# Designing a minibinder for a Ligilactobacillus replisome organizer

A threonine sits on a helix of the target, a replisome organizer from Ligilactobacillus, offering a partner both a methyl group to pack against and a hydroxyl for hydrogen bonding. A helical minibinder of 65 residues is modelled across the site around it.

Target sequence: MARKRMISREVIETDNFYSLSKDAQALYLHLNINADDDGFVDNALMTCRMLGIKIAAINELVTLGYLIKVNNGVYLIRHWLLNNNKIPNDRYKESIYKEFLDNNIIYDEESENKIYELREPEEQEQDKH

Starting binder sequence: HPSLEERIRRILIREGREGAEKYPSGREELEKAIKKLEENKLNIKELAQMAVKLYELIEDAEEAQ

Here is the predicted structure of the unmutated complex.
């Protein structure tokens, strides 16, 4: 498990991030360090307990667009690829939540759009002809 | 496409309504928050403050029940 993680200035030096509560900002930093190599965190509730902050801070991060909720207790850091360098294949440890990423998330590591986005439900786009 | 502020506003209204339905002890305060969200055009800082208030109300109401 990596002992150090990076956080991009492009993420935290923004009006949106500065608008988060101090508790949510602190929580985000801890979650970024605790994330696996794909950006999943499954100890967010425990982290809130250890920091002495309310679970409301997690919901703040989700609603303001910093976390994607996977299920109760599991979250994905939306800006993971902006925050952290690609992990070399010989050190990369695939997340146990990788299926969620494959099935539900749109992203492109090679573009400026390196942000994880939740896939919208199909709206009957008719490009199938 | 709706702005970021409008997306956040819609999310907060939806979750406030769900919380008020689920946790009667928080209904009065949640309905006040929802009304403020419905009646005002809030900027990102104001929406972030409303998010804190709303989610803490939901969490407190859940614990009271």
């Amino acid at each position: 498990m990596a002992r150090k993680r990076m956080i991009s200035r492009e993420v935290i030096e923004t009006d949106n991030f500065y608008s988060l509560s101090k508790d949510a900002q602190a929580l985000y930093l801890h979650l970024n360090i605790n994330a696996d190599d794909d950006g999943f965190v499954d100890n967010a509730l425990m982290t809130c307990r250890m920091l002495g902050i309310k679970i409301a801070a997690i919901n703040e991060l989700v609603t303001l667009g910093y976390l994607i909720k996977v299920n109760n207790g599991v979250y994905l850091i939306r800006h993971w690829l902006l925050n952290n360098n690609k992990i070399p294949n010989d050190r990369y440890k695939e997340s146990i939540y990788k299926e969620f990423l494959d099935n539900n998330i749109i992203y492109d590591e090679e573009s400026e759009n390196k942000i994880y986005e939740l896939r919208e439900p199909e709206e009957q786009e008719q490009d199938k002809h | 496409h709706p702005s970021l502020e409008e997306r956040i506003r819609r999310i907060l209204i939806r979750e406030g309504r769900e919380g008020a339905e689920k946790y009667p002890s928080g209904r009065e305060e949640l309905e006040k928050a929802i009304k403020k969200l419905e009646e005002n055009k809030l900027n990102i800082k104001e929406l972030a403050q409303m998010a804190v208030k709303l989610y803490e109300l939901i969490e407190d109401a859940e614990e009271a029940q």

The threonine is target Thr63. The site also includes the target's helical residues Asn16, Ser19, Ile55, Ala56, Asn59, Glu60 and Leu64, and its loop residue Lys54. Every change below is made in the binder, on the best design so far. All structures and effects on binding are computed, not measured, and reflect how favorably a predicted interface is judged.

## 1. Glu59 to Tyr

Binder Glu59, in helix 3, lies against target Lys54 and Ile55 and hydrogen bonds to the backbone of target Ile55 and Ala56. What happens when it becomes Tyr?

Prediction: The variant is expected to be a far weaker binder than the start, and it has no reliable placement on the target. A carboxylate is well suited to accepting hydrogen bonds from neighboring backbone NH groups, an arrangement that a bulky, neutral phenol probably cannot reproduce.

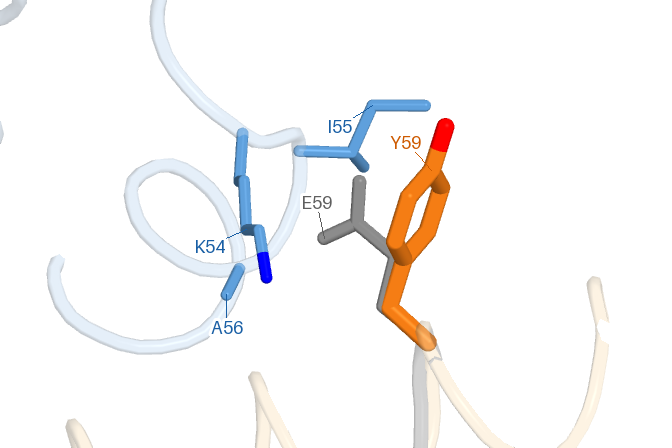
Glu59 to Tyr, overlaid on the earlier design's pose, with the old side chain in gray, the new one in orange and target Lys54, Ile55 and Ala56 in blue. These views use one predicted model apiece and draw its polar contacts as dashes; the text goes by what most predictions agree on, which may be fewer bonds.

## 2. Lys45 to Val, Ala48 to Ser, Tyr55 to Met, Glu59 to Ile

Binder Lys45 grazes target Ser19, and binder Ala48 rests on it. Binder Tyr55 lies along target Ala56, Asn59, Glu60 and Thr63, hydrogen bonding to that threonine, while binder Glu59 holds the target backbone. How does helix 3 take these changes?

Prediction: The set underperforms the start by a wide margin in silico, with no trustworthy bound arrangement. Neither Met nor Ile can supply the original hydrogen bonds, a plausible cause, although no single change can be blamed.

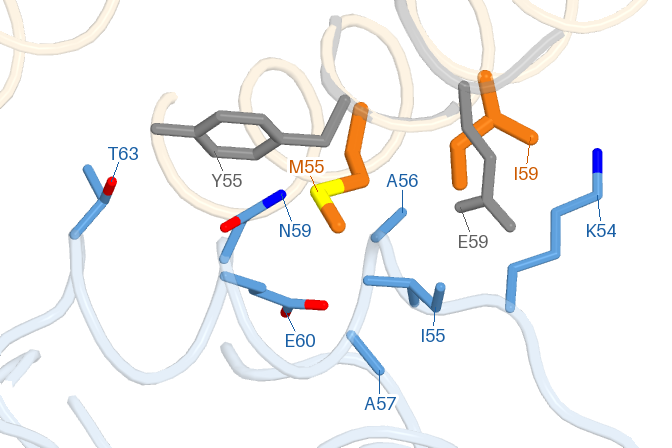
Tyr55 to Met and Glu59 to Ile, overlaid on the earlier pose, with target residues including Lys54, Ile55, Ala56 and Thr63.

## 3. Gly26 to Ala

Binder Gly26 sits in helix 2 and makes no lasting contact with the target. What does adding a methyl group here do?

Prediction: The change is expected to enhance affinity, and it is carried forward. Ala26 also stays clear of the target, but binder Ile44, already against target Asn16, now meets target Ser19 too. Alanine favors a helix more than glycine does, so the gain may come from a steadier fold.

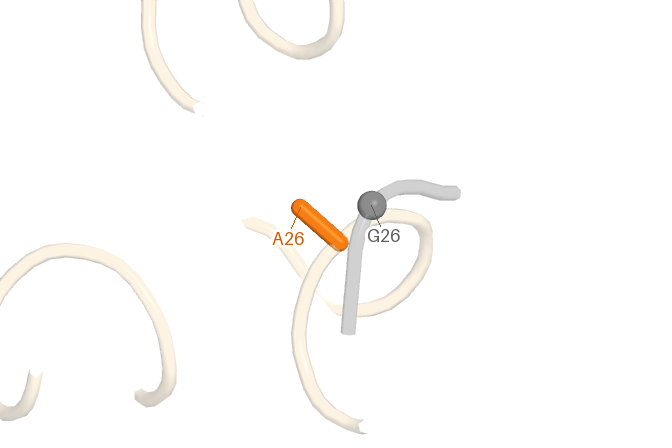
Gly26 to Ala, with no target residue near enough to draw.

## 4. Tyr55 to Leu

The ring of binder Tyr55 covers target Ala56, Asn59, Glu60 and Thr63, and it hydrogen bonds to Thr63. How does Leu compare?

Prediction: Leu makes a much poorer predicted binder than the Ala26 design, and the complex becomes uncertain. Being hydrophobic is apparently not enough here: the shorter, branched side chain lacks both the flat face and the hydroxyl.

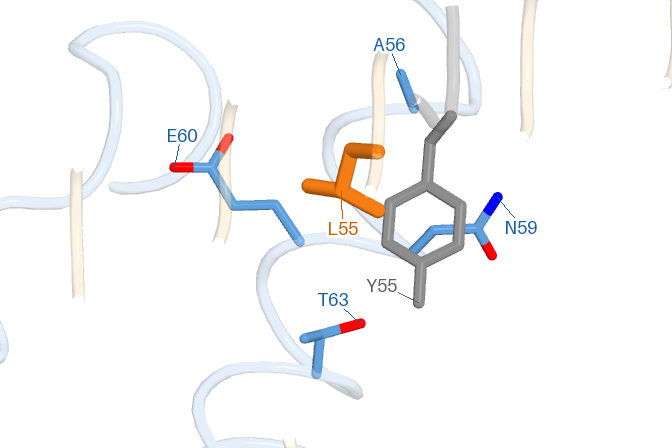
Tyr55 to Leu beside target Ala56, Asn59, Glu60 and Thr63.

## 5. Glu15 to Leu, Lys45 to Tyr, Tyr55 to His, Glu59 to Tyr

Binder Glu15 and Lys45 only brush target Thr63 and Ser19, respectively. Binder Tyr55 hydrogen bonds to target Thr63, and binder Glu59 to the target backbone. What follows from replacing them together?

Prediction: The combination is expected to reduce affinity sharply and yields no dependable contacts. It includes Glu59 to Tyr, which is very costly alone and could suffice as an explanation. The effect of His55 cannot be separated out.

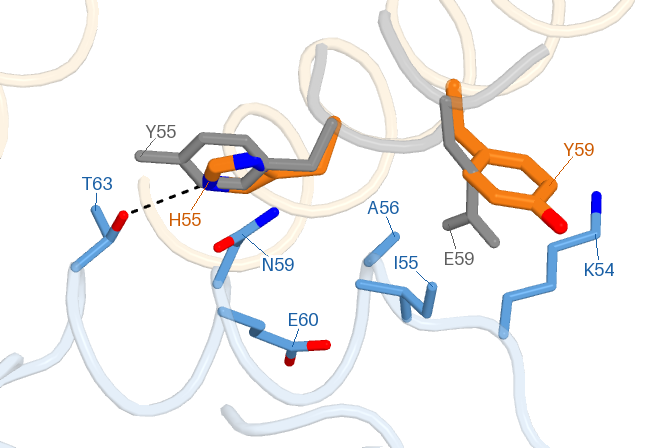
Tyr55 to His and Glu59 to Tyr near target Lys54, Ile55, Ala56, Asn59, Glu60 and Thr63.

## 6. Leu12 to Pro

Binder Leu12, in helix 1, presses against target Thr63. What is the effect of Pro?

Prediction: Proline is expected to hurt badly, leaving the binder's position unresolved. It has no backbone NH for helical hydrogen bonding, so it probably distorts the helix that also presents binder Ile8 to target Leu64 and binder Ile11 to target Thr63.

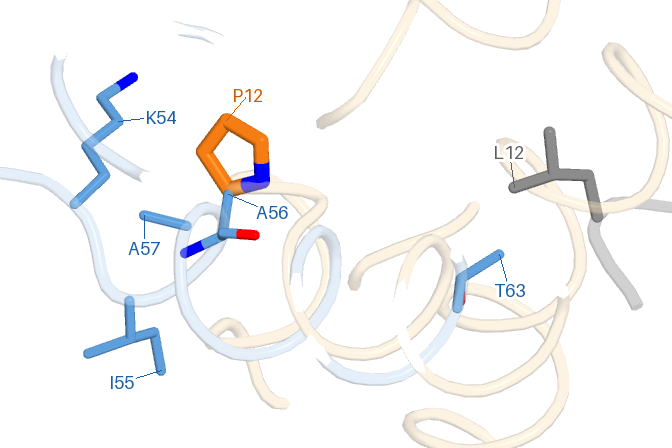
Leu12 to Pro, overlaid on the earlier pose, with target Lys54, Ile55, Ala56, Ala57 and Thr63.

## 7. Glu15 to Tyr, Ala48 to Ser, Glu56 to Lys, Glu59 to Leu

Binder Glu15 skims target Thr63, and binder Ala48 sits against target Ser19. Binder Glu56 and Glu59 both contact target Lys54, with Glu59 also bonding to the backbone just beyond it. How does this set fare?

Prediction: It underperforms heavily in silico, and no convincing complex emerges. Leu cannot accept the backbone hydrogen bonds, and the new lysine may repel target Lys54. Either could contribute.

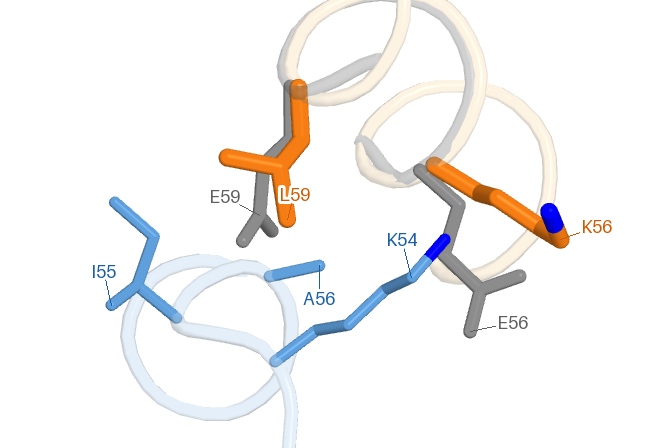
Glu59 to Leu and Glu56 to Lys, overlaid on the earlier pose, with target Lys54, Ile55 and Ala56.

## 8. Ile11 to Thr, Ile44 to Asp, Tyr55 to Phe, Asp60 to Glu

Binder Ile11 and Tyr55 meet target Thr63, binder Ile44 contacts target Asn16 and Ser19, and binder Asp60 forms a salt bridge with target Lys54. What do these changes do together?

Prediction: A far weaker binder is expected, with no settled position on the target. Making the isoleucines polar, removing the tyrosine hydroxyl and lengthening the salt bridge partner may each cost something, in unknown shares.

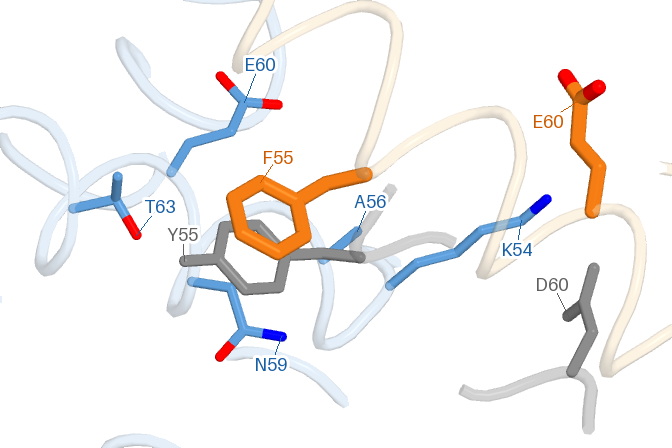
Tyr55 to Phe and Asp60 to Glu with target Lys54, Ala56, Asn59, Glu60 and Thr63.

## 9. Glu15 to Ser

Binder Glu15, in helix 1, makes only glancing contact with target Thr63. How does a small, neutral Ser compare?

Prediction: Ser15 outperforms the best design so far in silico and is carried forward alongside Ala26. The serine has no persistent contact with the target, so the contacts do not explain the gain.

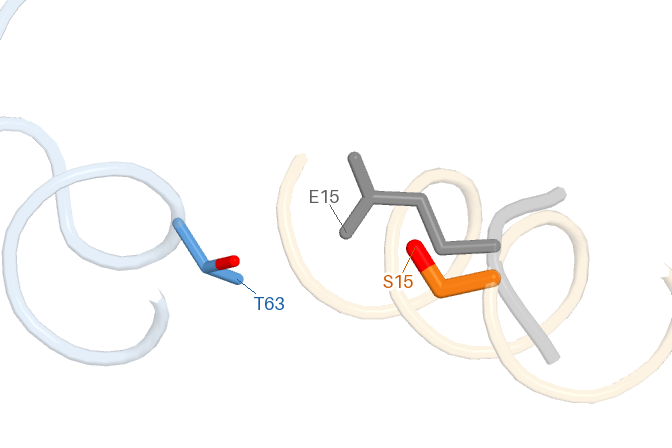
Glu15 to Ser with target Thr63.

## 10. Leu4 to Lys, Ser15 to Glu, Glu31 to Leu, Tyr55 to Phe

Binder Leu4 grazes target Asn16, while binder Ser15 and Glu31 have no regular target partner. Binder Tyr55 spans target Ala56, Asn59, Glu60 and Thr63. Where does this variant land?

Prediction: It is a poorer predicted binder than the Ser15 design. Phe55 still lies on target Ala56, Asn59 and Thr63, but loses the Glu60 contact and the hydrogen bond to Thr63. Contacts at the other changed positions stay as they were. This suggests that the ring provides packing and the hydroxyl adds to it, though the accompanying changes may share the cost.

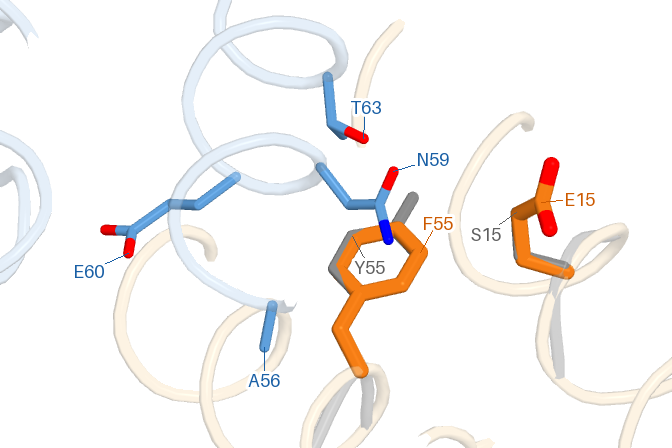
Tyr55 to Phe and Ser15 to Glu with target Ala56, Asn59, Glu60 and Thr63.

## 11. Tyr55 to Asn

Binder Tyr55 combines packing along the target helix with a hydrogen bond to target Thr63. What does Asn do in its place?

Prediction: Asn is expected to reduce affinity greatly, and the binder cannot be placed with confidence. An amide can form hydrogen bonds, but this one is probably too short to reach the threonine or cover the surface beneath the ring.

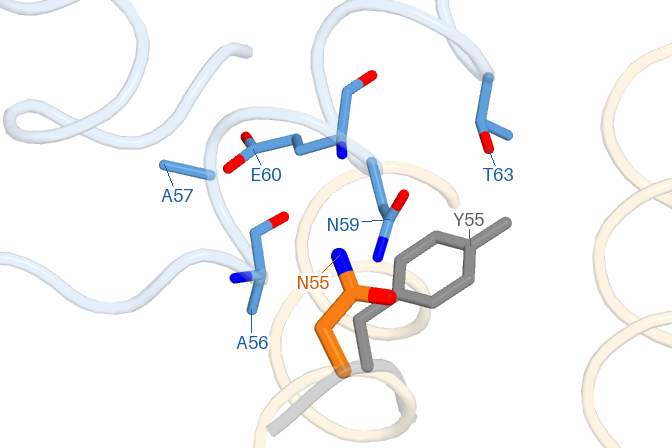
Tyr55 to Asn, overlaid on the earlier pose, with target Ala56, Ala57, Asn59, Glu60 and Thr63.

## 12. Glu59 to Leu

Binder Glu59 nestles against target Lys54 and Ile55 and bonds to the backbone of target Ile55 and Ala56. How does Leu fare as the only change?

Prediction: The variant underperforms severely in silico and lacks a credible bound arrangement. With Leu and Tyr both costly alone despite their different shapes, loss of the carboxylate is the likely common cause.

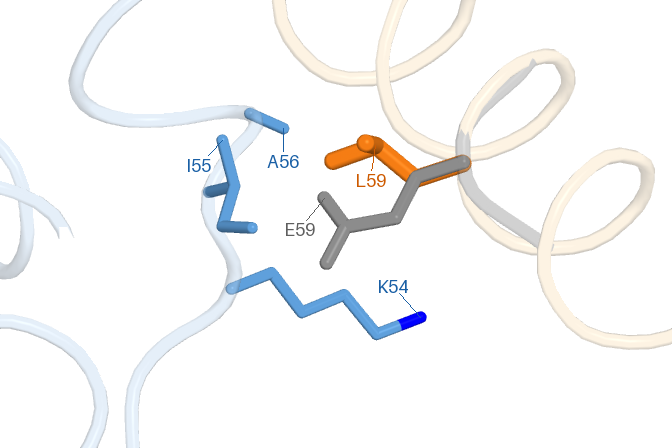
Glu59 to Leu, overlaid on the earlier pose, with target Lys54, Ile55 and Ala56.

## 13. Leu4 to Thr

Binder Leu4, near the start of helix 1, lightly touches target Asn16. What comes of a smaller, more polar residue?

Prediction: Predicted binding is about the same, and the best design so far keeps Leu4. Thr4 makes the same faint contact, which suggests that little depends on it.

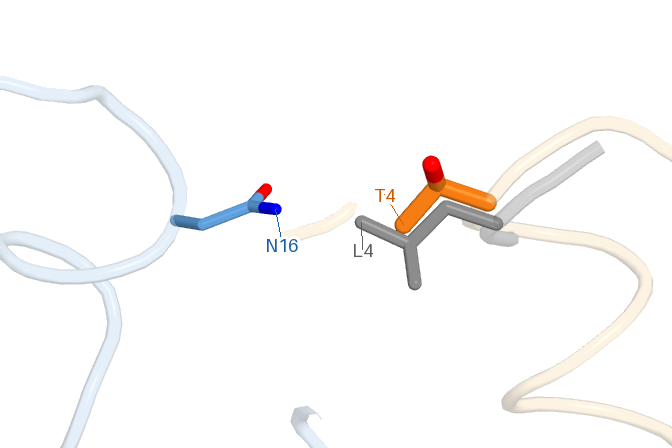
Leu4 to Thr beside target Asn16.

## 14. Leu4 to Lys, Ser15 to Lys, Ala48 to Arg, Asp60 to Glu

Binder Leu4 brushes target Asn16, and binder Ser15 has no stable target contact. Binder Ala48 rests on target Ser19, and binder Asp60 pairs with target Lys54. How do long, charged side chains behave here?

Prediction: Together they are expected to hurt a great deal, and the modelled complex is unreliable. Arginine may not fit where alanine sits close against the target, but this variant does not isolate that change.

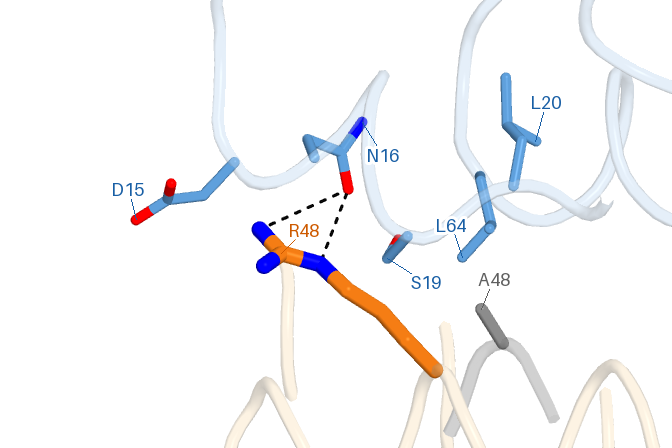
Ala48 to Arg among target Asp15, Asn16, Ser19, Leu20 and Leu64.

## 15. Ser15 to Glu, Ser25 to Val, Lys36 to Tyr, Leu54 to Ile

Binder Ser15 is in helix 1, Ser25 and Lys36 in helix 2, and Leu54 in helix 3. None consistently touches the target. What is the result of changing them all?

Prediction: This variant is expected to be a stronger binder and becomes the best design so far, with all its changes kept. The restored Glu15 grazes target Thr63, while Val25, Tyr36 and Ile54 make no lasting target contact. The contacts offer no clear explanation. Since Ser outperforms Glu at position 15 in variant 9, the gain more likely comes from the other changes, perhaps through the binder's own packing.

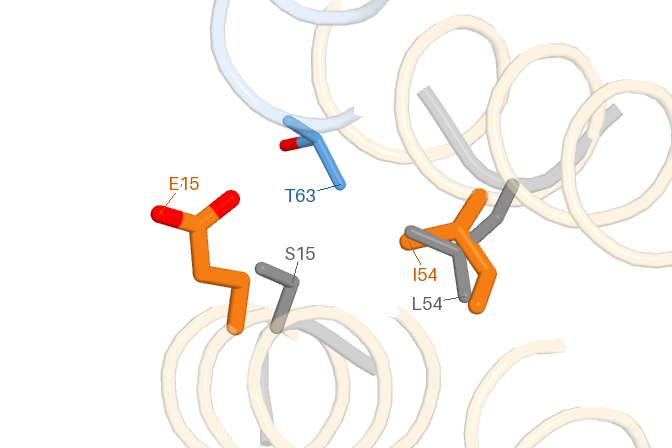
Ser15 to Glu and Leu54 to Ile with target Thr63.

## 16. Leu4 to Asn, Arg10 to Gln, Ala48 to Met, Glu59 to Tyr

Binder Leu4 and Arg10 just reach target Asn16 and His129, respectively. Binder Ala48 now lies against target Leu64, and binder Glu59 retains its bonds to the target backbone. How does this combination compare?

Prediction: It is a much poorer predicted binder, with no well-defined position on the target. Losing the Glu59 carboxylate could again account for this, and Met may also crowd the space around position 48.

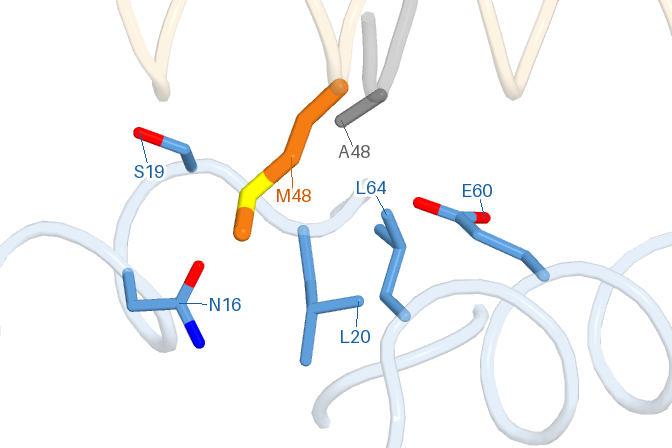
Ala48 to Met among target Asn16, Ser19, Leu20, Glu60 and Leu64.

## The best design overall

Variant 15 is the best of the series. It is a far better predicted binder than the start, and its interface is modelled with confidence. It carries Ser25 to Val, Gly26 to Ala, Lys36 to Tyr and Leu54 to Ile, with position 15 back at its original Glu.

Final binder sequence: HPSLEERIRRILIREGREGAEKYPVAREELEKAIKYLEENKLNIKELAQMAVKIYELIEDAEEAQ

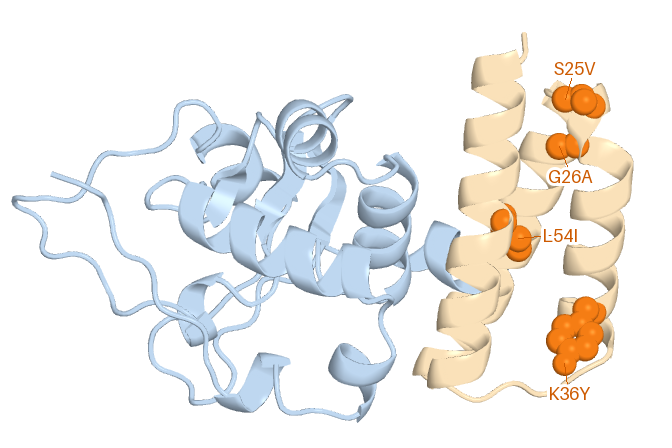
The final complex, with the target in pale blue, the binder in pale orange and the side chains that differ from the start as orange spheres.

## What this target wants from a binder

The predictions favor a tyrosine at binder position 55, with its ring along the target helix and a hydrogen bond to target Thr63. They also favor a glutamate at binder position 59, bonded to the backbone of target Ile55 and Ala56. Single changes support both preferences.

Around these, the favored designs keep acidic binder Glu56 and Asp60 beside target Lys54, and hydrophobic binder Ile8, Ile11 and Leu12 over target Thr63 and Leu64. They also keep binder Ile44 against target Asn16, and a small Ala48 facing target Ser19 or Leu64. The evidence for these side chains is less direct, coming mostly from contacts and combined changes.

The predictions argue against nonaromatic replacements for binder Tyr55, loss of the carboxylate at 59, proline at 12 and, more tentatively, bulk at 48. They favor leaving the central contacts intact and adjusting positions with little or no target contact, as with alanine in place of a helical glycine.